A phenylalanine on a helix marks the binding site of this target, Carrier domain-containing protein. Its partner is a 67-residue minibinder that meets it with two helices. All structures and binding effects here are computed, not measured.

Target: MESSPQVIQGQAAPSGAPASLVQEVSALWAEHFGCEVGAGDDFFALGGNSMAGIKIIERVEQDYGVRLSVRDFYLAQTPTRVAELIEQGRSGT

Starting binder: SIFDVDPEKMSIKELEEYMDALDELMLKFWKLLKAAGGKDEALKKIAEKTASAIAKAVEVYLRKLNQ

Predicted structure:
């Protein structure tokens, strides 16, 4: 019975992820890679691999309650796009 | 081809080597896509196929590690 009546229709076009979420994903990647990570930096160019991807997907599930598909994660390539995936997943539809 | 193998039939060590090969391939395609301005549709399709192969190999690898 906890569903607050959400009067917001969400009919507006996706505005992408909040800037704070993009920054949080960038920081998560920076922690993993041991260097600064910008919102547009590419996962594989930073040295990402299958194991790094698995660990990051697991952290995202723990922190945000969203299970990203491995395929979508590897195709997203940047913190901005990963944050968009997280936002879409936690919007429920 | 590298996409015609069945990860379910691989040992854990073979899966690690397979995933390493796919990761290297993905990096090469990403570099080529960047050099092409992101507009090479054949490279995009190969990158998508590679990402799908990684996803399947990872799934199998994690399941076998959980043994």
């Amino acid at each position: 019975m906890e569903s607050s009546p959400q009067v917001i229709q969400g009919q507006a076009a996706p505005s992408g992820a909040p800037a704070s979420l993009v920054q949080e994903v960038s920081a998560l990647w920076a922690e993993h890679f041991g260097c600064e990570v910008g919102a547009g930096d590419d996962f594989f160019a930073l040295g990402g691999n299958s194991m790094a991807g698995i660990k990051i997907i697991e952290r995202v599930e723990q922190d945000y309650g969203v299970r990203l598909s491995v395929r979508d994660f590897y195709l997203a390539q940047t913190p901005t796009r990963v944050a968009e995936l997280i936002e879409q997943g936690r919007s429920g539809t | 081809s590298i996409f015609d193998v069945d990860p379910e039939k691989m040992s854990i060590k073979e899966l690690e080597e397979y995933m390493d090969a796919l990761d290297e391939l993905m990096l090469k395609f990403w570099k080529l896509l960047k050099a092409a301005g992101g507009k090479d549709e054949a490279l995009k399709k190969i990158a998508e196929k590679t990402a799908s192969a990684i996803a399947k190999a990872v799934e199998v690898y994690l399941r076998k590690l959980n043994q």

Round 1 makes Leu62Glu in the binder's second helix, where the leucine rests against target Ile54. Flagging this substitution: predicted far looser than the running best, here the starting design. No reliable pose emerges. A charged carboxylate likely suits this hydrophobic contact poorly, and Leu62 stays.

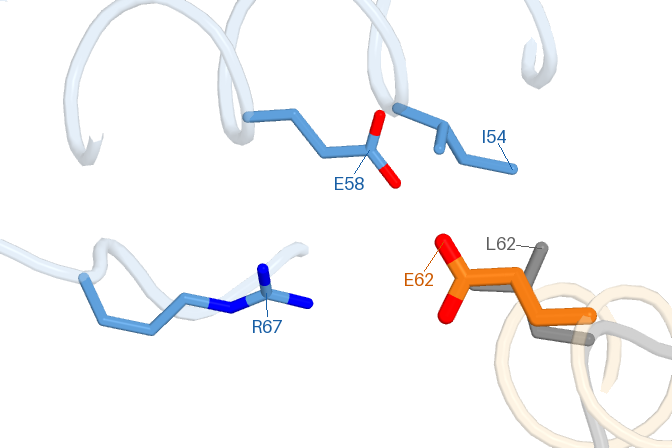
Leu62Glu with target Ile54, Glu58 and Arg67, showing the old side chain in gray, the new in orange and target residues in blue. The close-ups each come from a single predicted structure, whose polar contacts are dashed; only those that persist from model to model count as bonds in the text.

Round 2 combines Glu16Ile, Glu24Lys and Leu27Lys in the first helix. Neither glutamate has a steady contact, while Leu27 lies against target Phe44. The variant is expected to bind much more strongly and becomes the running best. Ile16 grazes target Met51, Lys24 finds no lasting partner, Lys27 keeps the Phe44 contact, and binder Lys34 reaches target Asp42. Shedding negative charge may help, but no single substitution can be credited.

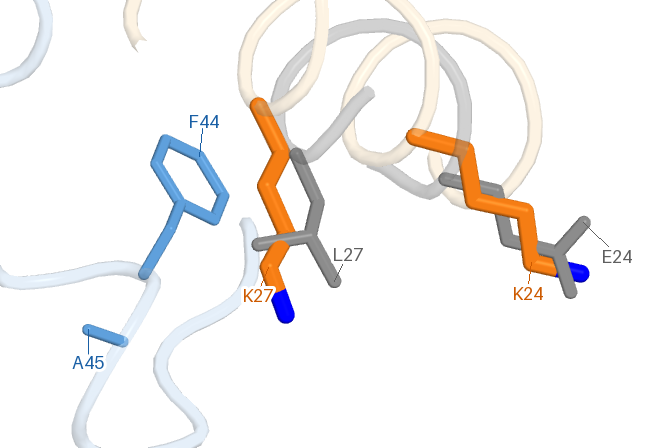
Leu27Lys and Glu24Lys with target Phe44 and Ala45.

Round 3 tries Ile16Tyr, where the isoleucine grazes target Met51. Per the model, affinity probably does not change. The tyrosine meets Met51 more fully, and binder Asp23 gains a hydrogen bond to target Tyr74, yet these additions bring no evident benefit. Ile16 stays.

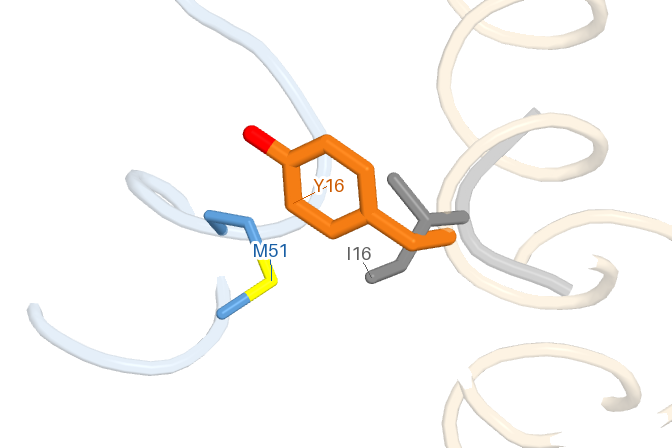
Ile16Tyr with target Met51.

Round 4 combines Met26Lys, Lys27Ile and Val58Gln. Met26 and Lys27 touch target Phe44, while Val58, on the second helix, touches target Ile54 and Val70. Once these are made, the predicted interaction is severely undermined, with no dependable pose. Polar groups at hydrophobic positions 26 and 58 are plausible causes, though neither is isolated. All three are dropped.

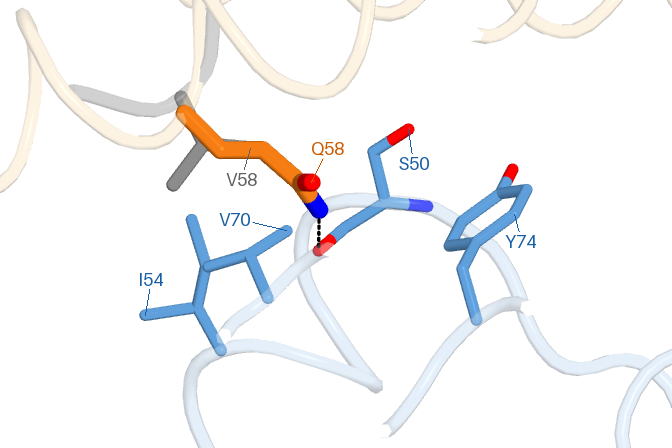
Val58Gln with target Ser50, Ile54, Val70 and Tyr74.

Round 5 makes Asp23Arg. This first-helix aspartate touches target Phe44 and Asn49 and hydrogen-bonds to the backbone and side chain of target Ser50. When binding is computed, the substitution hurts badly. Arginine still touches Phe44 and Asn49 but loses Ser50, presumably because a long, positive donor cannot replace a short hydrogen-bond acceptor. Asp23 stays.

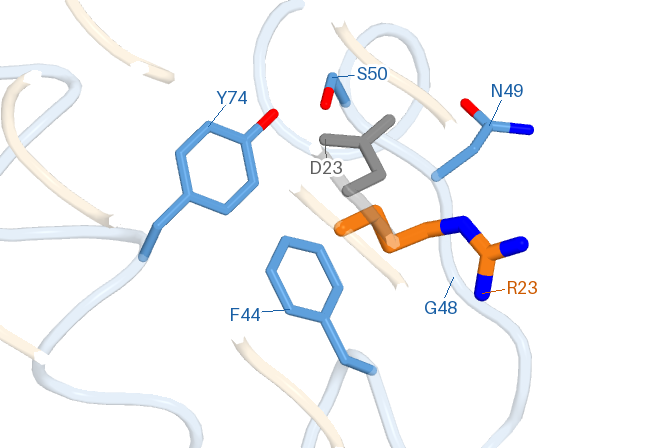
Asp23Arg with target Phe44, Gly48, Asn49, Ser50 and Tyr74.

Round 6 makes Trp30Thr in the first helix, where the tryptophan leans on target Gln77. The variant is predicted to perform better against the target and becomes the running best. The pose shifts: Thr30 meets target Ala45, binder Ala51 and Ile54 reach target Phe44, and binder Ile54 also meets target Ser50. Binder Lys27 leaves Phe44, and binder Lys34 loses a salt bridge to target Asp42. Removing the bulky ring may let the helices settle more favorably.

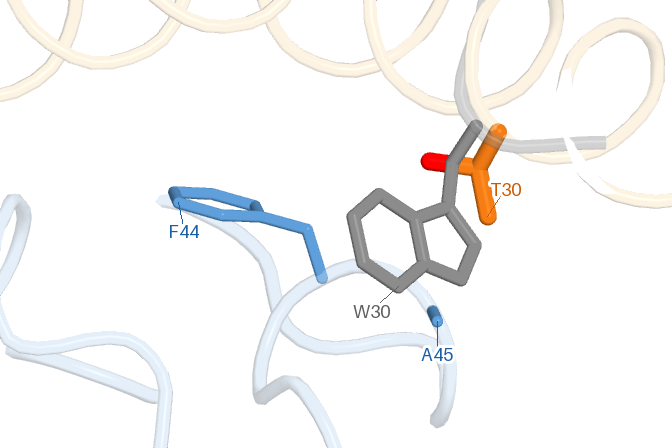
Trp30Thr with target Phe44 and Ala45, the old binder overlaid on the new pose.

Round 7 combines Asp23Asn, Ser52Tyr and Val58Ile. Asp23 bonds to target Ser50, Ser52 on the second helix brushes target Leu75, and Val58 sits among target Ser50, Ile54, Val70 and Tyr74. Flagging this set: predicted far looser, and discarded. No trustworthy pose remains. Neutralizing position 23 or crowding the other two could each be responsible.

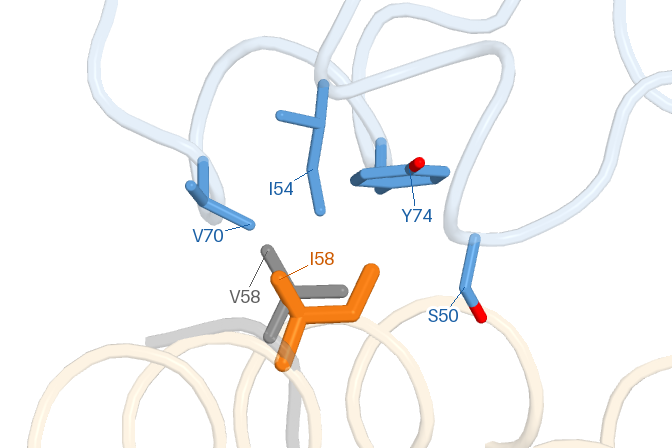
Val58Ile with target Ser50, Ile54, Val70 and Tyr74.

Round 8 makes Met26Phe, where the methionine contacts target Phe44. The variant is expected to show stronger binding and becomes the running best. Phe26 touches both Phe44 and Tyr74 of the target, suggesting that a rigid ring fits this aromatic pair better than a flexible chain. The binder repositions: its Asp23 hydrogen-bonds to Tyr74, and its Lys27 regains Phe44 and bonds to the backbone of target Gly48. Binder Ala51 and Ile54 leave Phe44, and binder Thr30 leaves target Ala45.

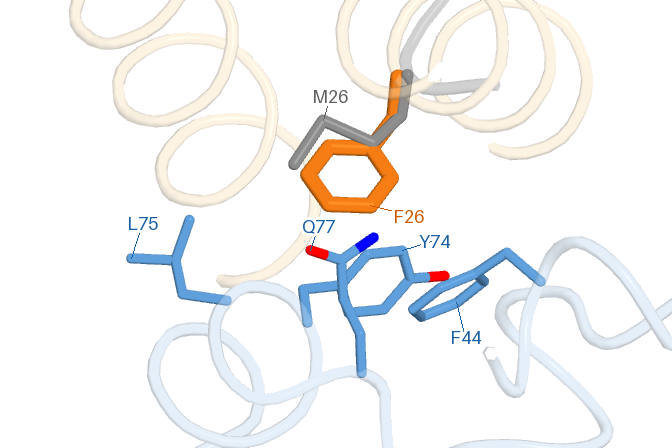
Met26Phe with target Phe44, Tyr74, Leu75 and Gln77, the old binder overlaid on the new pose.

Round 9 tries Lys27Tyr, replacing the lysine that touches target Phe44 and bonds to target Gly48. Per the model, affinity is probably unaltered. The tyrosine lies against target Phe44 and Ala45, perhaps trading the hydrogen bond for extra packing. Lys27 stays.

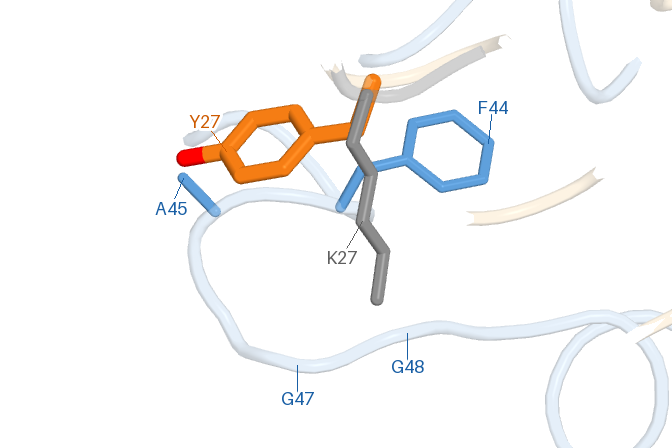
Lys27Tyr with target Phe44, Ala45, Gly47 and Gly48.

Round 10 tries Lys27His, starting from the same contacts. Once it is made, the modelled interaction is preserved. Histidine keeps target Phe44 without the Gly48 bond, and binder Thr30 settles against target Gln77. That bond appears dispensable, though Lys27 is retained.

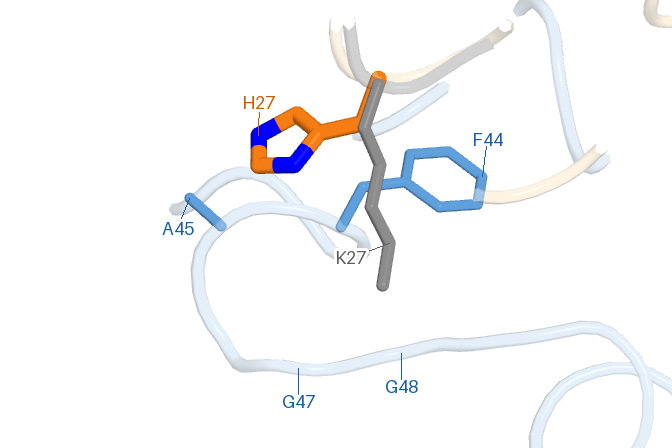
Lys27His with target Phe44, Ala45, Gly47 and Gly48.

Round 11 makes Ala47Val in the second helix, where the alanine skims target Leu75. Computed binding is neither helped nor hurt. Valine also only skims Leu75, so the position is probably too peripheral for this extra bulk to matter. Ala47 stays.

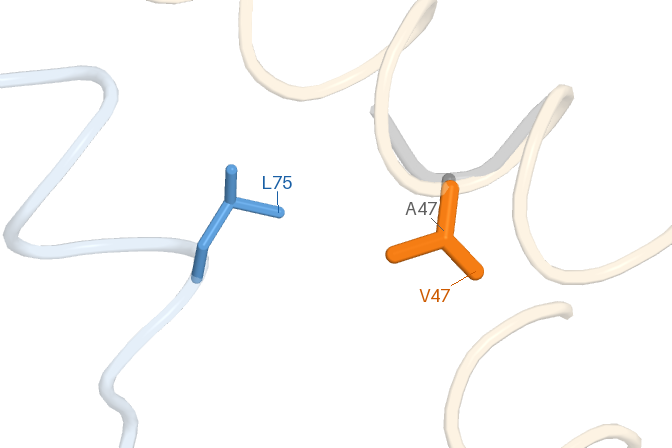
Ala47Val with target Leu75.

Round 12 combines Ile16Leu, Asp23Phe and Ala55Gln. Ile16 grazes target Met51, Asp23 bonds to target Ser50 and Tyr74, and Ala55 on the second helix sits against target Val70 and Arg71. The variant is predicted to perform far worse and is dropped. Leu16 still grazes Met51, Phe23 spreads over the target surface around Phe44, and Gln55 adds a bond to the Arg71 backbone. However, the aspartate's hydrogen bonds vanish, as does the bond from binder Lys27 to target Gly48. Losing Asp23 is a likely cause, consistent with round 5, though Gln55 may contribute.

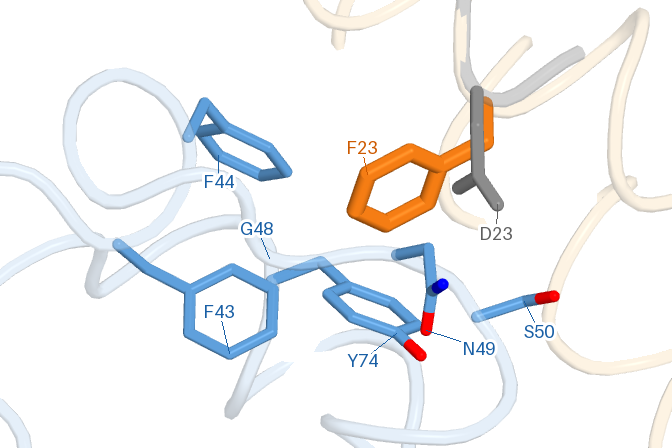
Asp23Phe with target Phe43, Phe44, Gly48, Asn49, Ser50 and Tyr74.

Round 13 tries Ser52Asp, where the serine hydrogen-bonds to target Arg71. Flagging this substitution: predicted binding is probably indistinguishable from the running best. Aspartate forms a salt bridge with Arg71, whose benefit may be offset by the cost of stripping water from the charges. Ser52 stays.

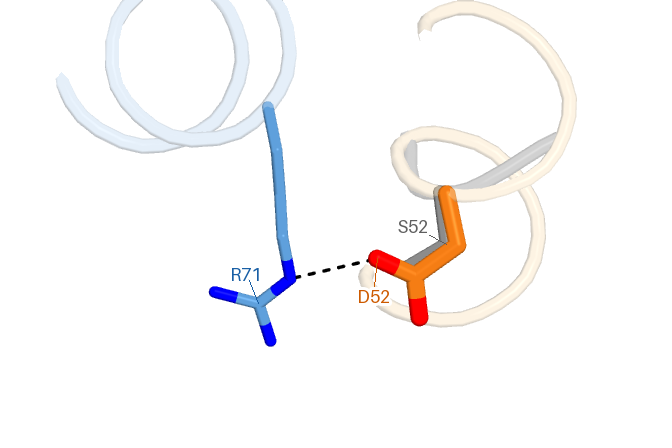
Ser52Asp with target Arg71.

Round 14 makes Ala55Tyr, where the alanine's methyl group meets target Val70 and Arg71. The variant is expected to bind much more weakly. No credible pose is found, likely because the ring cannot fit where the helix approaches the target so closely. Ala55 stays.

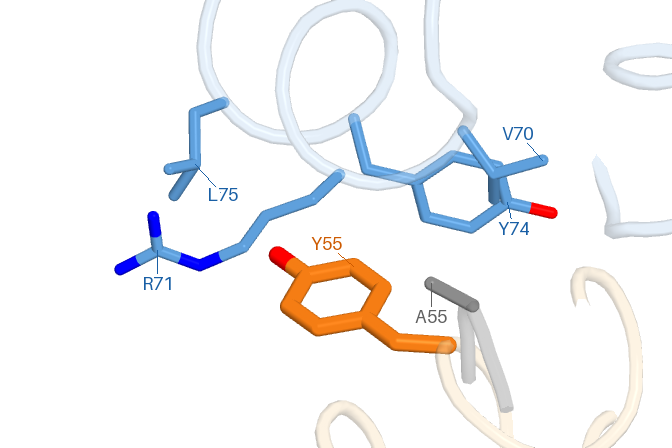
Ala55Tyr with target Val70, Arg71, Tyr74 and Leu75.

Round 15 combines Glu48Asp, Ala51Pro and Ser52Arg in the second helix. Glu48 and Ala51 rest on target Leu75, and Ser52 bonds to target Arg71. Per the model, the set probably lowers affinity sharply. The pose moves, Asp48 loses steady contact, Pro51 and Arg52 only brush the target, and binder Asp23 and Phe26 lose their links to target Tyr74. Proline may distort the helix, arginine may repel Arg71, and aspartate may be too short, but the effects cannot be separated. None is kept.

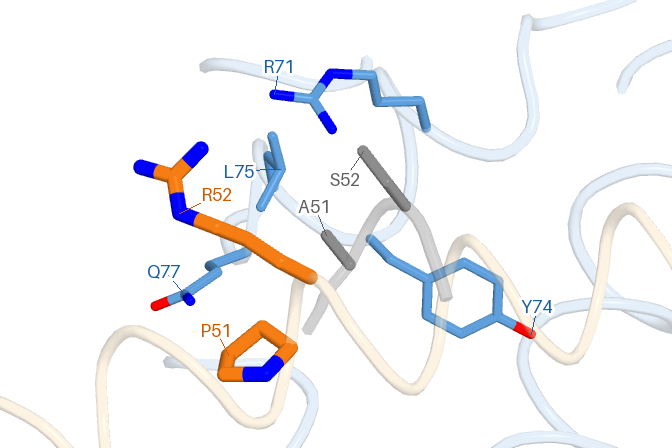
Ala51Pro and Ser52Arg with target Arg71, Tyr74, Leu75 and Gln77.

Round 16 tries Thr30Ser, where the threonine lightly touches target Gln77. Once it is made, the predicted interaction holds at about the same strength. Serine hydrogen-bonds to Gln77, perhaps merely replacing a bond to water. Thr30 stays.

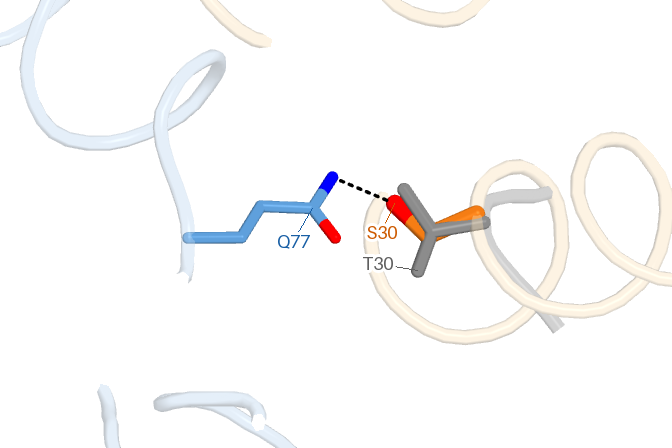
Thr30Ser with target Gln77.

Round 17 makes Tyr61Phe in the second helix, where the tyrosine covers target Met51 and Ile54. When binding is computed, the substitution neither helps nor hurts. Phenylalanine keeps both contacts, suggesting that the hydroxyl adds little. Tyr61 stays.

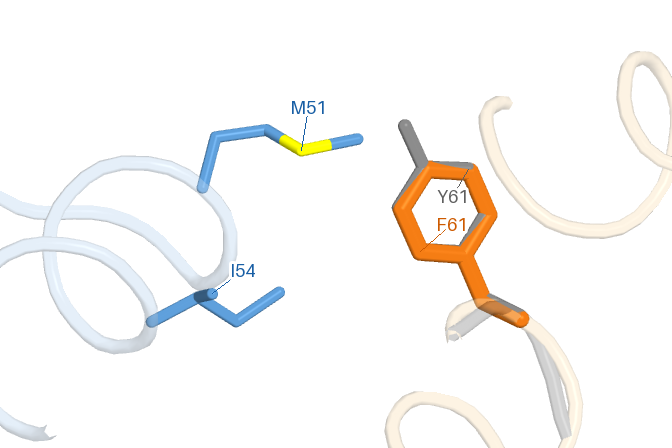
Tyr61Phe with target Met51 and Ile54.

The overall best is the round 8 design, carrying Glu16Ile, Glu24Lys, Met26Phe, Leu27Lys and Trp30Thr. It is predicted to bind far better than the start, with a confidently modelled interface.

Final binder: SIFDVDPEKMSIKELIEYMDALDKLFKKFTKLLKAAGGKDEALKKIAEKTASAIAKAVEVYLRKLNQ

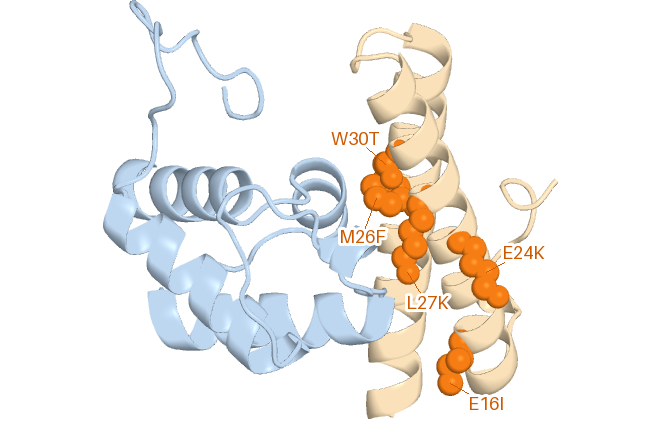
The final complex, with the target pale blue, the binder pale orange and side chains that differ from the start as orange spheres.

On the binder's first helix, the predictions favor an aspartate at 23 to accept hydrogen bonds from target Ser50 and Tyr74, with binder Met19 packing alongside. They also favor an aromatic ring at 26 against target Phe44 and Tyr74, and a small polar residue at 30. Position 27 accepts lysine, tyrosine or histidine, each touching Phe44.

On the second helix, they favor alanine at 55 against target Val70 and Arg71, and hydrophobic side chains at 58, 61 and 62 around target Ile54, with tyrosine or phenylalanine serving at 61. Serine or aspartate at 52 pairs with target Arg71. Binder Glu48 and Ala51 cover target Leu75, and binder Ile54 meets target Tyr74, though none of these three is tested alone. The predictions argue against replacing Asp23, adding bulk at 55 or placing a negative charge at 62. Less certainly, since the evidence comes from combined substitutions, they also disfavor polar groups at 26 or 58 and proline within the second helix.